The target was a Panacea domain-containing protein from Pseudomonadota.

Target sequence: MNQVCAAMPKVKAIGHNQSAQTGYRDRITVPACFAFLSDYETLAHNALSIVATAGTHNEEAMLVSHEREKMINAIIYFANHTRHLGKIKLFKLLYLLDFEHFRQTGRSVTGLDYRAWKFGPVPVALEQEWEEPEADMAQAIRIEPERVIDYVRETVAAQTEFDDSHFSNRELRIMANLAEQYRDELSHRMIDVTHAENGAWARVWNGGRGFDQPIDYAMSLRDDDPHRAAILEFAREHQALVQANQTTRG

Starting minibinder: SEEKKQELRDQIEEQYNAFKEIFNGELDEFIDEELEKIKTKSLEELEIELRNAKYMRKMWAKH

Structure prediction before any mutation:
């Protein structure tokens, strides 16, 4: 576990950060080594901004309104802080991020929906976009070949700076922990970890009987978790808010 | 029934060899381990595996 947790960019708190245990969320100034998007009028950006509403849980609903930006920047983060980031490894890392955050808060980070496949959880929207990325994704990352011993894989590389402005401290901490834990793991090992878990993917997979079925986020919660009911209530309230604005989410 | 199981194993191997090509060898070790596991699977398990492999091959092919 001696991975590069120090690689979590501390570019935000420019020298006077005082509440920054994992709290670099809103003030990150990323290293200026990448191009930025020249036009933020992407469909996902505008759609997420429209769904923002008021209320006690609306701070989390505001995060829903930025899910696309968080997904892309989570990919940038993992590309910068892990090695061998192929398609399967990336999908697993995003799944672990979203499901761990849901287990703690009743919210995902990226808003992705996952399905149970043999090679692991598949985020549907990202899988559908993989071969023809939208403009914002295509500007943020590229796919490049990487020789790994005796094969070549497609590996994700970041083209823009990591922007943490929409992430909470909790989200940043989970991403850093995952990047540290899985920094050097290859796709085979990532698949094995998923299959060996007694977690949400495994419960849905059910020996292949659950192939291509949705992995319900609630499955991240143990049946005996003393906070289960409260977490699921928060999740239902959030989902109701999202559905009230569903024209922007499709 | 053993003949049917072997027919299914042969078909699963064909599908899994296609995955080896799709992933340019990246998943060879994983697939070889899965091919070893199917030697002891029941008829029902093999039918599920074959159905899933065919569907994944169609979905994972470039498009």
């Amino acid at each position: 576990m001696n991975q590069v947790c120090a690689a979590m960019p501390k570019v935000k708190a420019i020298g006077h950060n005082q509440s920054a245990q994992t709290g670099y969320r809103d003030r990150i100034t990323v290293p200026a080594c990448f191009a930025f998007l020249s036009d933020y009028e992407t469909l996902a950006h505008n759609a997420l901004s429209i769904v923002a509403t008021a209320g006690t849980h609306n701070e989390e609903a505001m995060l829903v309104s930025h899910e696309r930006e968080k997904m892309i920047n989570a990919i940038i983060y993992f590309a910068n802080h892990t090695r061998h980031l192929g398609k399967i490894k990336l999908f697993k890392l995003l799944y672990l991020l979203d499901f761990e955050h849901f287990r703690q808060t009743g919210r995902s980070v990226t808003g992705l929906d996952y399905r149970a496949w043999k090679f692991g959880p598949v985020p549907v929207a990202l899988e559908q976009e993989w071969e023809e990325p939208e403009a914002d994704m295509a500007q943020a990352i590229r796919i490049e070949p990487e020789r790994v011993i005796d094969y070549v894989r497609e590996t994700v590389a970041a083209q823009t700076e990591f922007d943490d402005s929409h992430f909470s401290n909790r989200e940043l901490r989970i991403m850093a922990n995952l990047a540290e834990q899985y920094r050097d793991e290859l796709s085979h090992r990532m698949i094995d970890v998923t299959h060996a878990e007694n977690g949400a993917w495994a419960r849905v997979w059910n020996g292949g009987r659950g192939f291509d079925q949705p992995i319900d986020y609630a499955m991240s919660l143990r049946d005996d978790d003393p906070h289960r009911a409260a977490i699921l209530e928060f999740a239902r309230e959030h989902q109701a808010l999202v559905q009230a604005n569903q024209t922007t989410r499709g | 029934s053993e003949e049917k199981k072997q027919e299914l194993r042969d078909q699963i191997e064909e599908q899994y060899n296609a995955f080896k090509e799709i992933f340019n060898g990246e998943l060879d070790e994983f697939i070889d381990e899965e091919l070893e596991k199917i030697k002891t699977k029941s008829l029902e398990e093999l039918e599920i595996e074959l159905r899933n492999a065919k569907y994944m091959r169609k979905m994972w092919a470039k498009h």

All structures and binding effects described here were computed, and would need confirmation by experiment.

Modeling suggested that, upon I48F, the binder lost much of its affinity for the target. In the starting design, I48 on the binder's helix 3 lay against the target's loop residues G208 and R209. The mutant could not be placed with confidence, so its contacts were uncertain, but a rigid ring may have been too bulky so near the loop backbone. The starting design remained the reference, the best design so far.

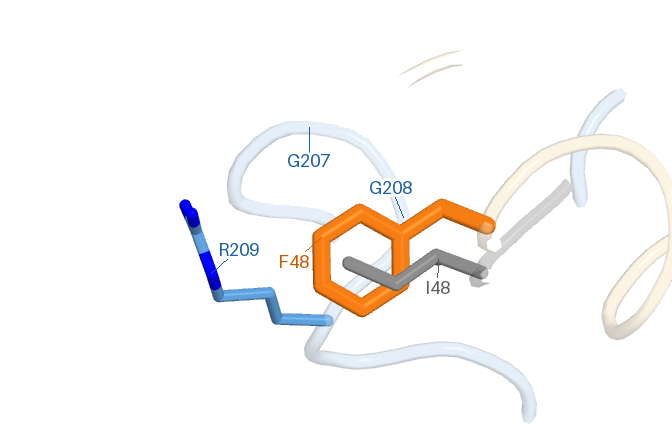
I48F near target G207, G208 and R209, with the old side chain in gray, the new one in orange and target residues in blue. Only one of the repeated predictions is pictured each time, with dashes for its possible hydrogen bonds; the description keeps to bonds found in a majority of the models.

With Y16F in place, the target was predicted to be engaged about as well as by the reference. Both rings, on helix 1, rested against target K118, suggesting that the tyrosine hydroxyl contributed little. Binder F30 lost touch with target H195 at no evident cost. The edit was not kept.

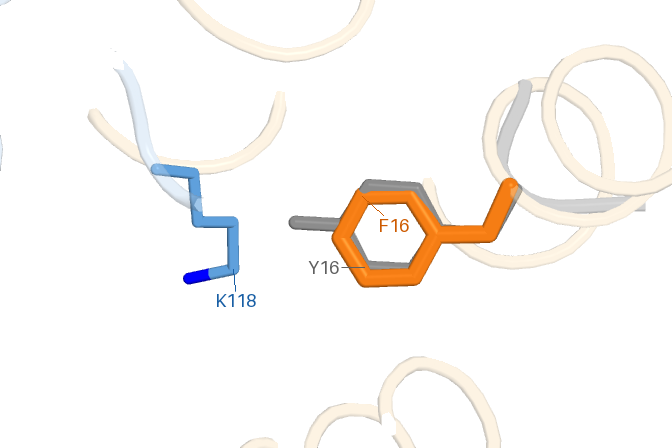
Y16F beside target K118.

When we introduced E29P, what we saw was tighter predicted binding. Proline, like the glutamate before it, leaned on target H188, and far away binder H63 gained a contact with target E131. Proline often disrupts helices, but here, early in helix 2, its ring may have steadied the local backbone while still meeting the histidine. This mutant became the reference.

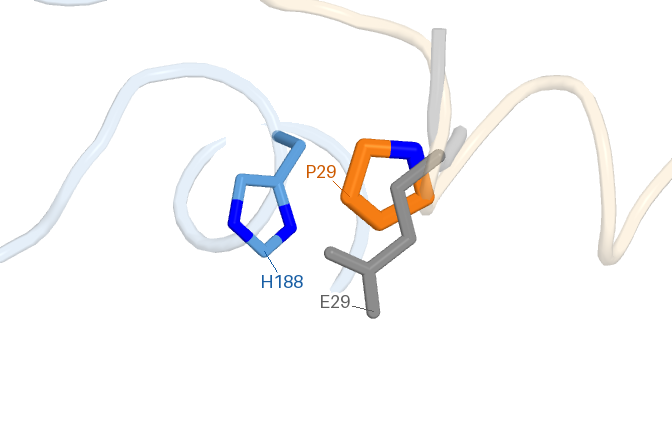
E29P beside target H188.

All told, the M59Q mutant bound the target more strongly in the model. Glutamine kept methionine's contact with target W117. The differences lay elsewhere: binder W60 gained contacts with target F119 and E127, including a hydrogen bond to the latter, while binder L27 left target I88. The polar side chain may have let the end of helix 3 settle more favorably. M59Q joined E29P in the reference.

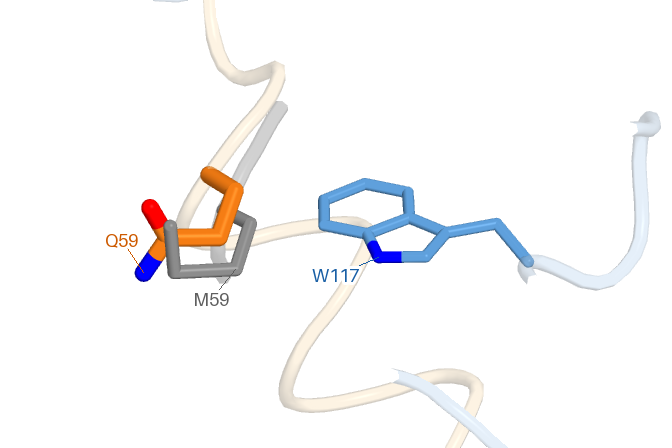
M59Q beside target W117.

So, E34Q versus the reference: the mutant was predicted to bind more weakly. E34, on helix 2, had formed a salt bridge with target K118. Glutamine still touched the lysine and hydrogen-bonded to it, but a neutral amide probably could not replace the attraction between opposite charges. Binder M56 also lost contact with target F119, and a new hydrogen bond from binder N24 to the backbone of target V152 did not compensate. E34 stayed.

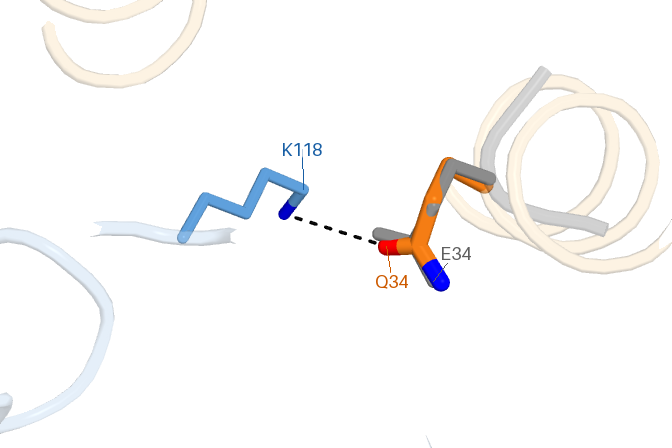
E34Q beside target K118.

What N52E produced was far weaker predicted binding. N52, on helix 3, had hydrogen-bonded to the backbone of target G208 while resting on target F211. Glutamate kept only the F211 contact. It is longer than asparagine and cannot donate a hydrogen bond, so it probably suited the loop poorly. Binder Y16, L27 and F30 also lost contacts, and the edit was discarded.

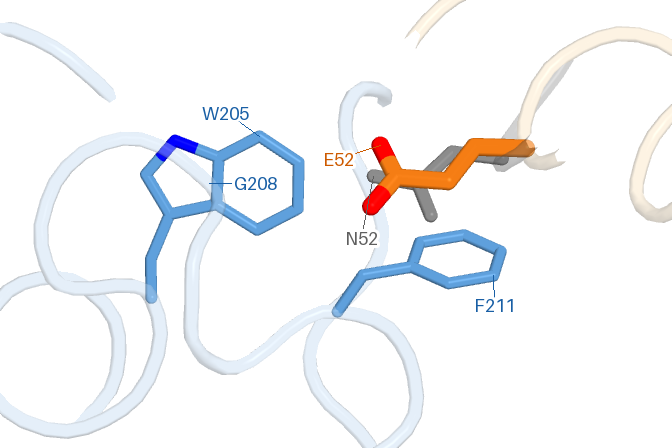
N52E among target W205, G208 and F211.

Modeling suggested that, upon F30L, the binder's affinity fell steeply. From helix 2, F30 had reached target K118, F119, I191 and H195, whereas leucine retained only F119. Binder Y16, F23 and E26 lost contacts too. The broad aromatic ring seemed to fill a space that a smaller hydrophobic side chain could not, helping to seat the surrounding residues. F30 was retained.

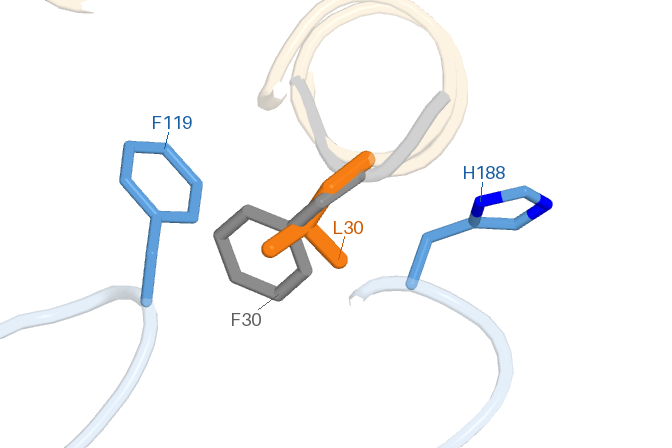
F30L near target F119 and H188, with the old binder laid onto the new pose.

With P29N in place, the modeled grip on the target was much poorer than the reference's. Asparagine only grazed target H188, against which both proline and the original glutamate had packed, so a snug fit there may have mattered. Binder E33 gained a hydrogen bond to H188, but binder L27 shifted from target S187 toward I88, and binder F30 lost target H195. Proline stayed.

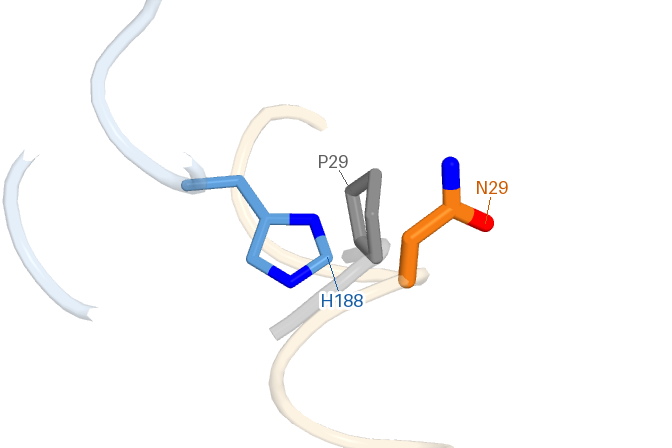
P29N beside target H188.

When we introduced M56E, the predicted binding tightened. M56, on helix 3, had sat among target W117, K118, F119 and F211. Glutamate preserved all these contacts and added a hydrogen bond to the K118 backbone. Its carbon stem could apparently do methionine's packing while its tip found a polar partner, perhaps helped by the lysine's positive charge. Binder I31 reached target F119, although binder Y16 and F30 let go of K118, and binder W60 of F119. The reference now carried E29P/M56E/M59Q.

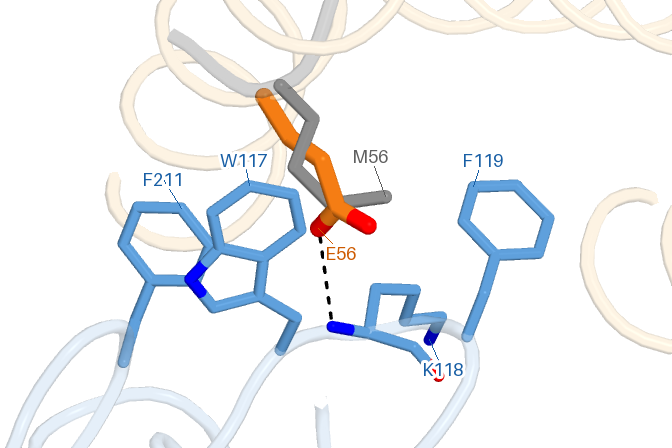
M56E among target W117, K118, F119 and F211.

All told, the A61V mutant was expected to bind about the same. Neither side chain, late in helix 3, made lasting contact with the target, and the separation of binder H63 from target E131 made no clear difference. The edit was not adopted.

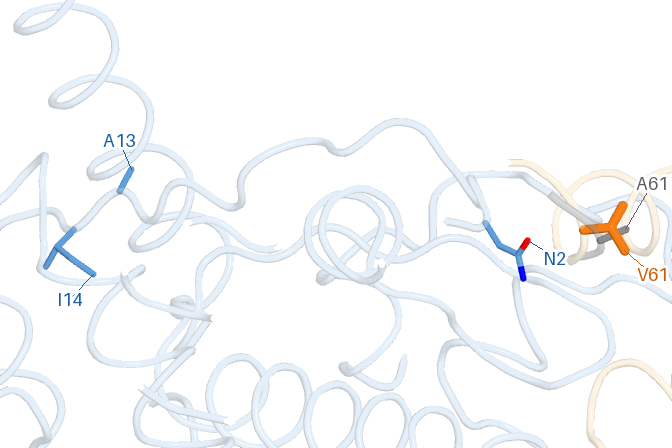
A61V with target N2, A13 and I14.

So, E56R versus the reference: the mutant's predicted binding was far weaker. Where glutamate had nestled among the target's aromatic rings and bonded to its K118 backbone, arginine gave no reliable model of the complex. Since neutral methionine had fitted and glutamate had done better, arginine's extra length and its positive charge near K118 were plausible causes. E56 remained.

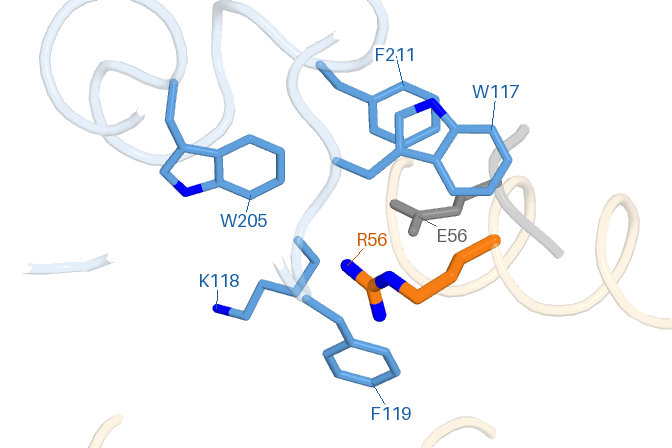
E56R with target W117, K118, F119, W205 and F211.

What K62L produced was essentially unaltered predicted binding. Neither lysine nor leucine in the binder's tail touched the target consistently, so the added hydrophobic surface apparently had no partner. Binder H63 picked up a contact with target E127 without clear benefit, and the reference was unchanged.

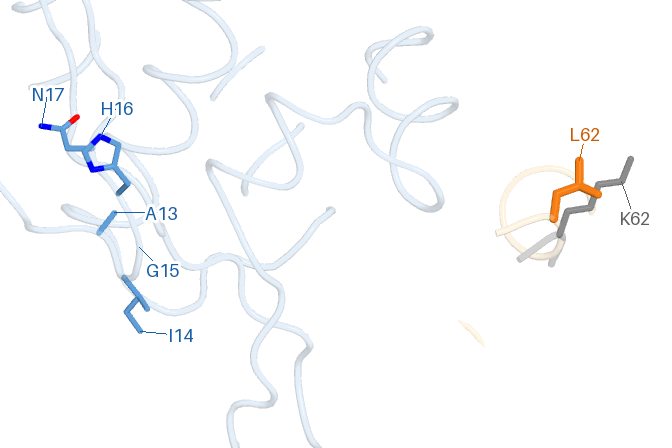
K62L with target A13, I14, G15, H16 and N17.

Modeling suggested that, upon F19A, the binder retained its affinity. Alanine on helix 1 still touched target F119, as the ring had. Meanwhile binder W60 gained target F91 and F119, and binder Y55 gained target D212. Either the ring had contributed little or these adjustments covered its loss. The edit was not carried forward.

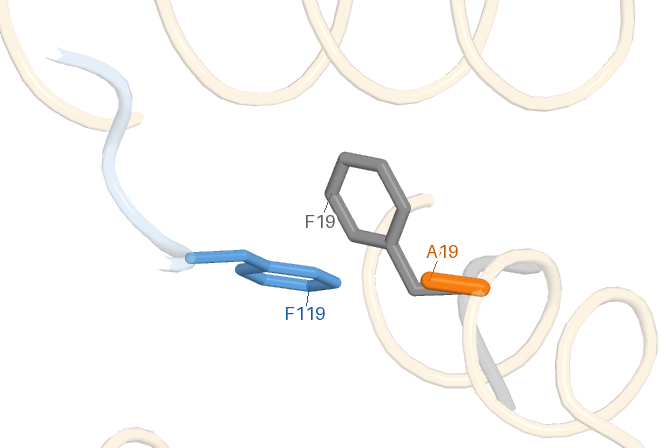
F19A beside target F119.

With N52R in place, the target was predicted to be engaged less well than by the reference. Arginine touched target W205, G208 and F211, but gave up the hydrogen bond to the G208 backbone and brought positive charge near target K118. Binder E49 lost its salt bridge to that lysine, and binder I48 came off target G208 and R209. Longer replacements of either charge had now forfeited the same bond, suggesting that asparagine's short amide was what fitted. N52 stayed.

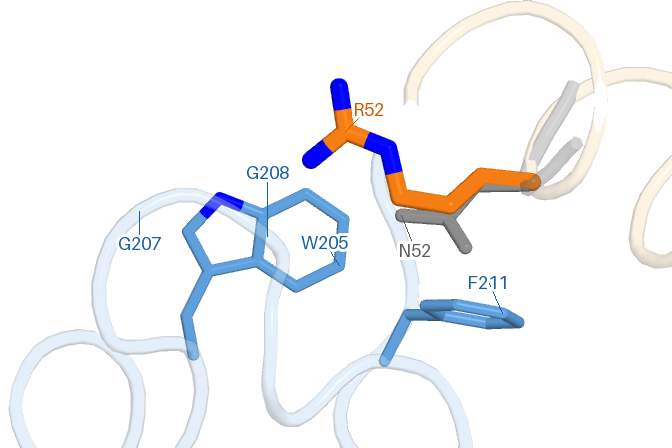
N52R among target W205, G207, G208 and F211.

When we introduced A61I, predicted binding held steady. Like alanine and valine, isoleucine found no stable partner on the target, and a new contact between binder Y55 and target D212 brought no clear gain. The edit was left out.

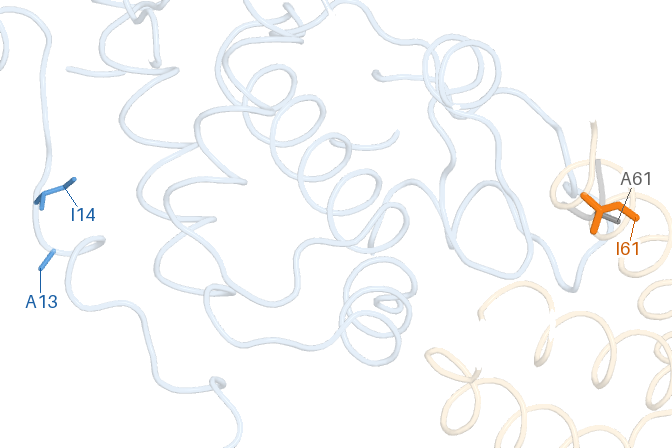
A61I with target A13 and I14.

The best design overall was E29P/M56E/M59Q, which was predicted to bind far better than the starting design, with a confidently modeled interface.

Final sequence: SEEKKQELRDQIEEQYNAFKEIFNGELDPFIDEELEKIKTKSLEELEIELRNAKYERKQWAKH

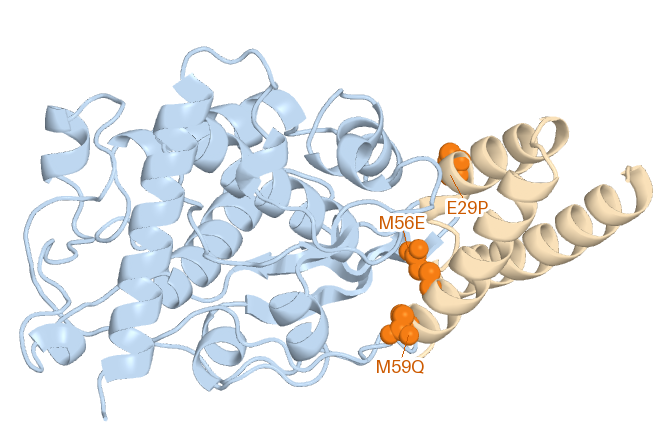
The final complex, with the target in pale blue, the binder in pale orange and the side chains that differ from the start as orange spheres.

For this target, the predictions favored a binder that surrounded the W117, K118 and F119 loop with both packing and negative charge. On helix 2, that meant a broad aromatic ring at binder position 30, glutamate at 34 to pair with target K118, and proline at 29 against target H188. On helix 3, it meant isoleucine at 48 and asparagine at 52 along the target's G208 loop, glutamate at 56 to bond to the K118 backbone, and glutamine at 59 beside target W117. Binder E26, E44 and E49 formed salt bridges with target R153, R209 and K118, respectively, although they were never edited. Binder positions 16, 19, 61 and 62 tolerated the substitutions tried but offered no clear gain. The predictions argued against a bulky ring at 48, longer charged side chains at 52, a smaller side chain at 30, asparagine at 29, and either removing negative charge or adding positive charge near target K118.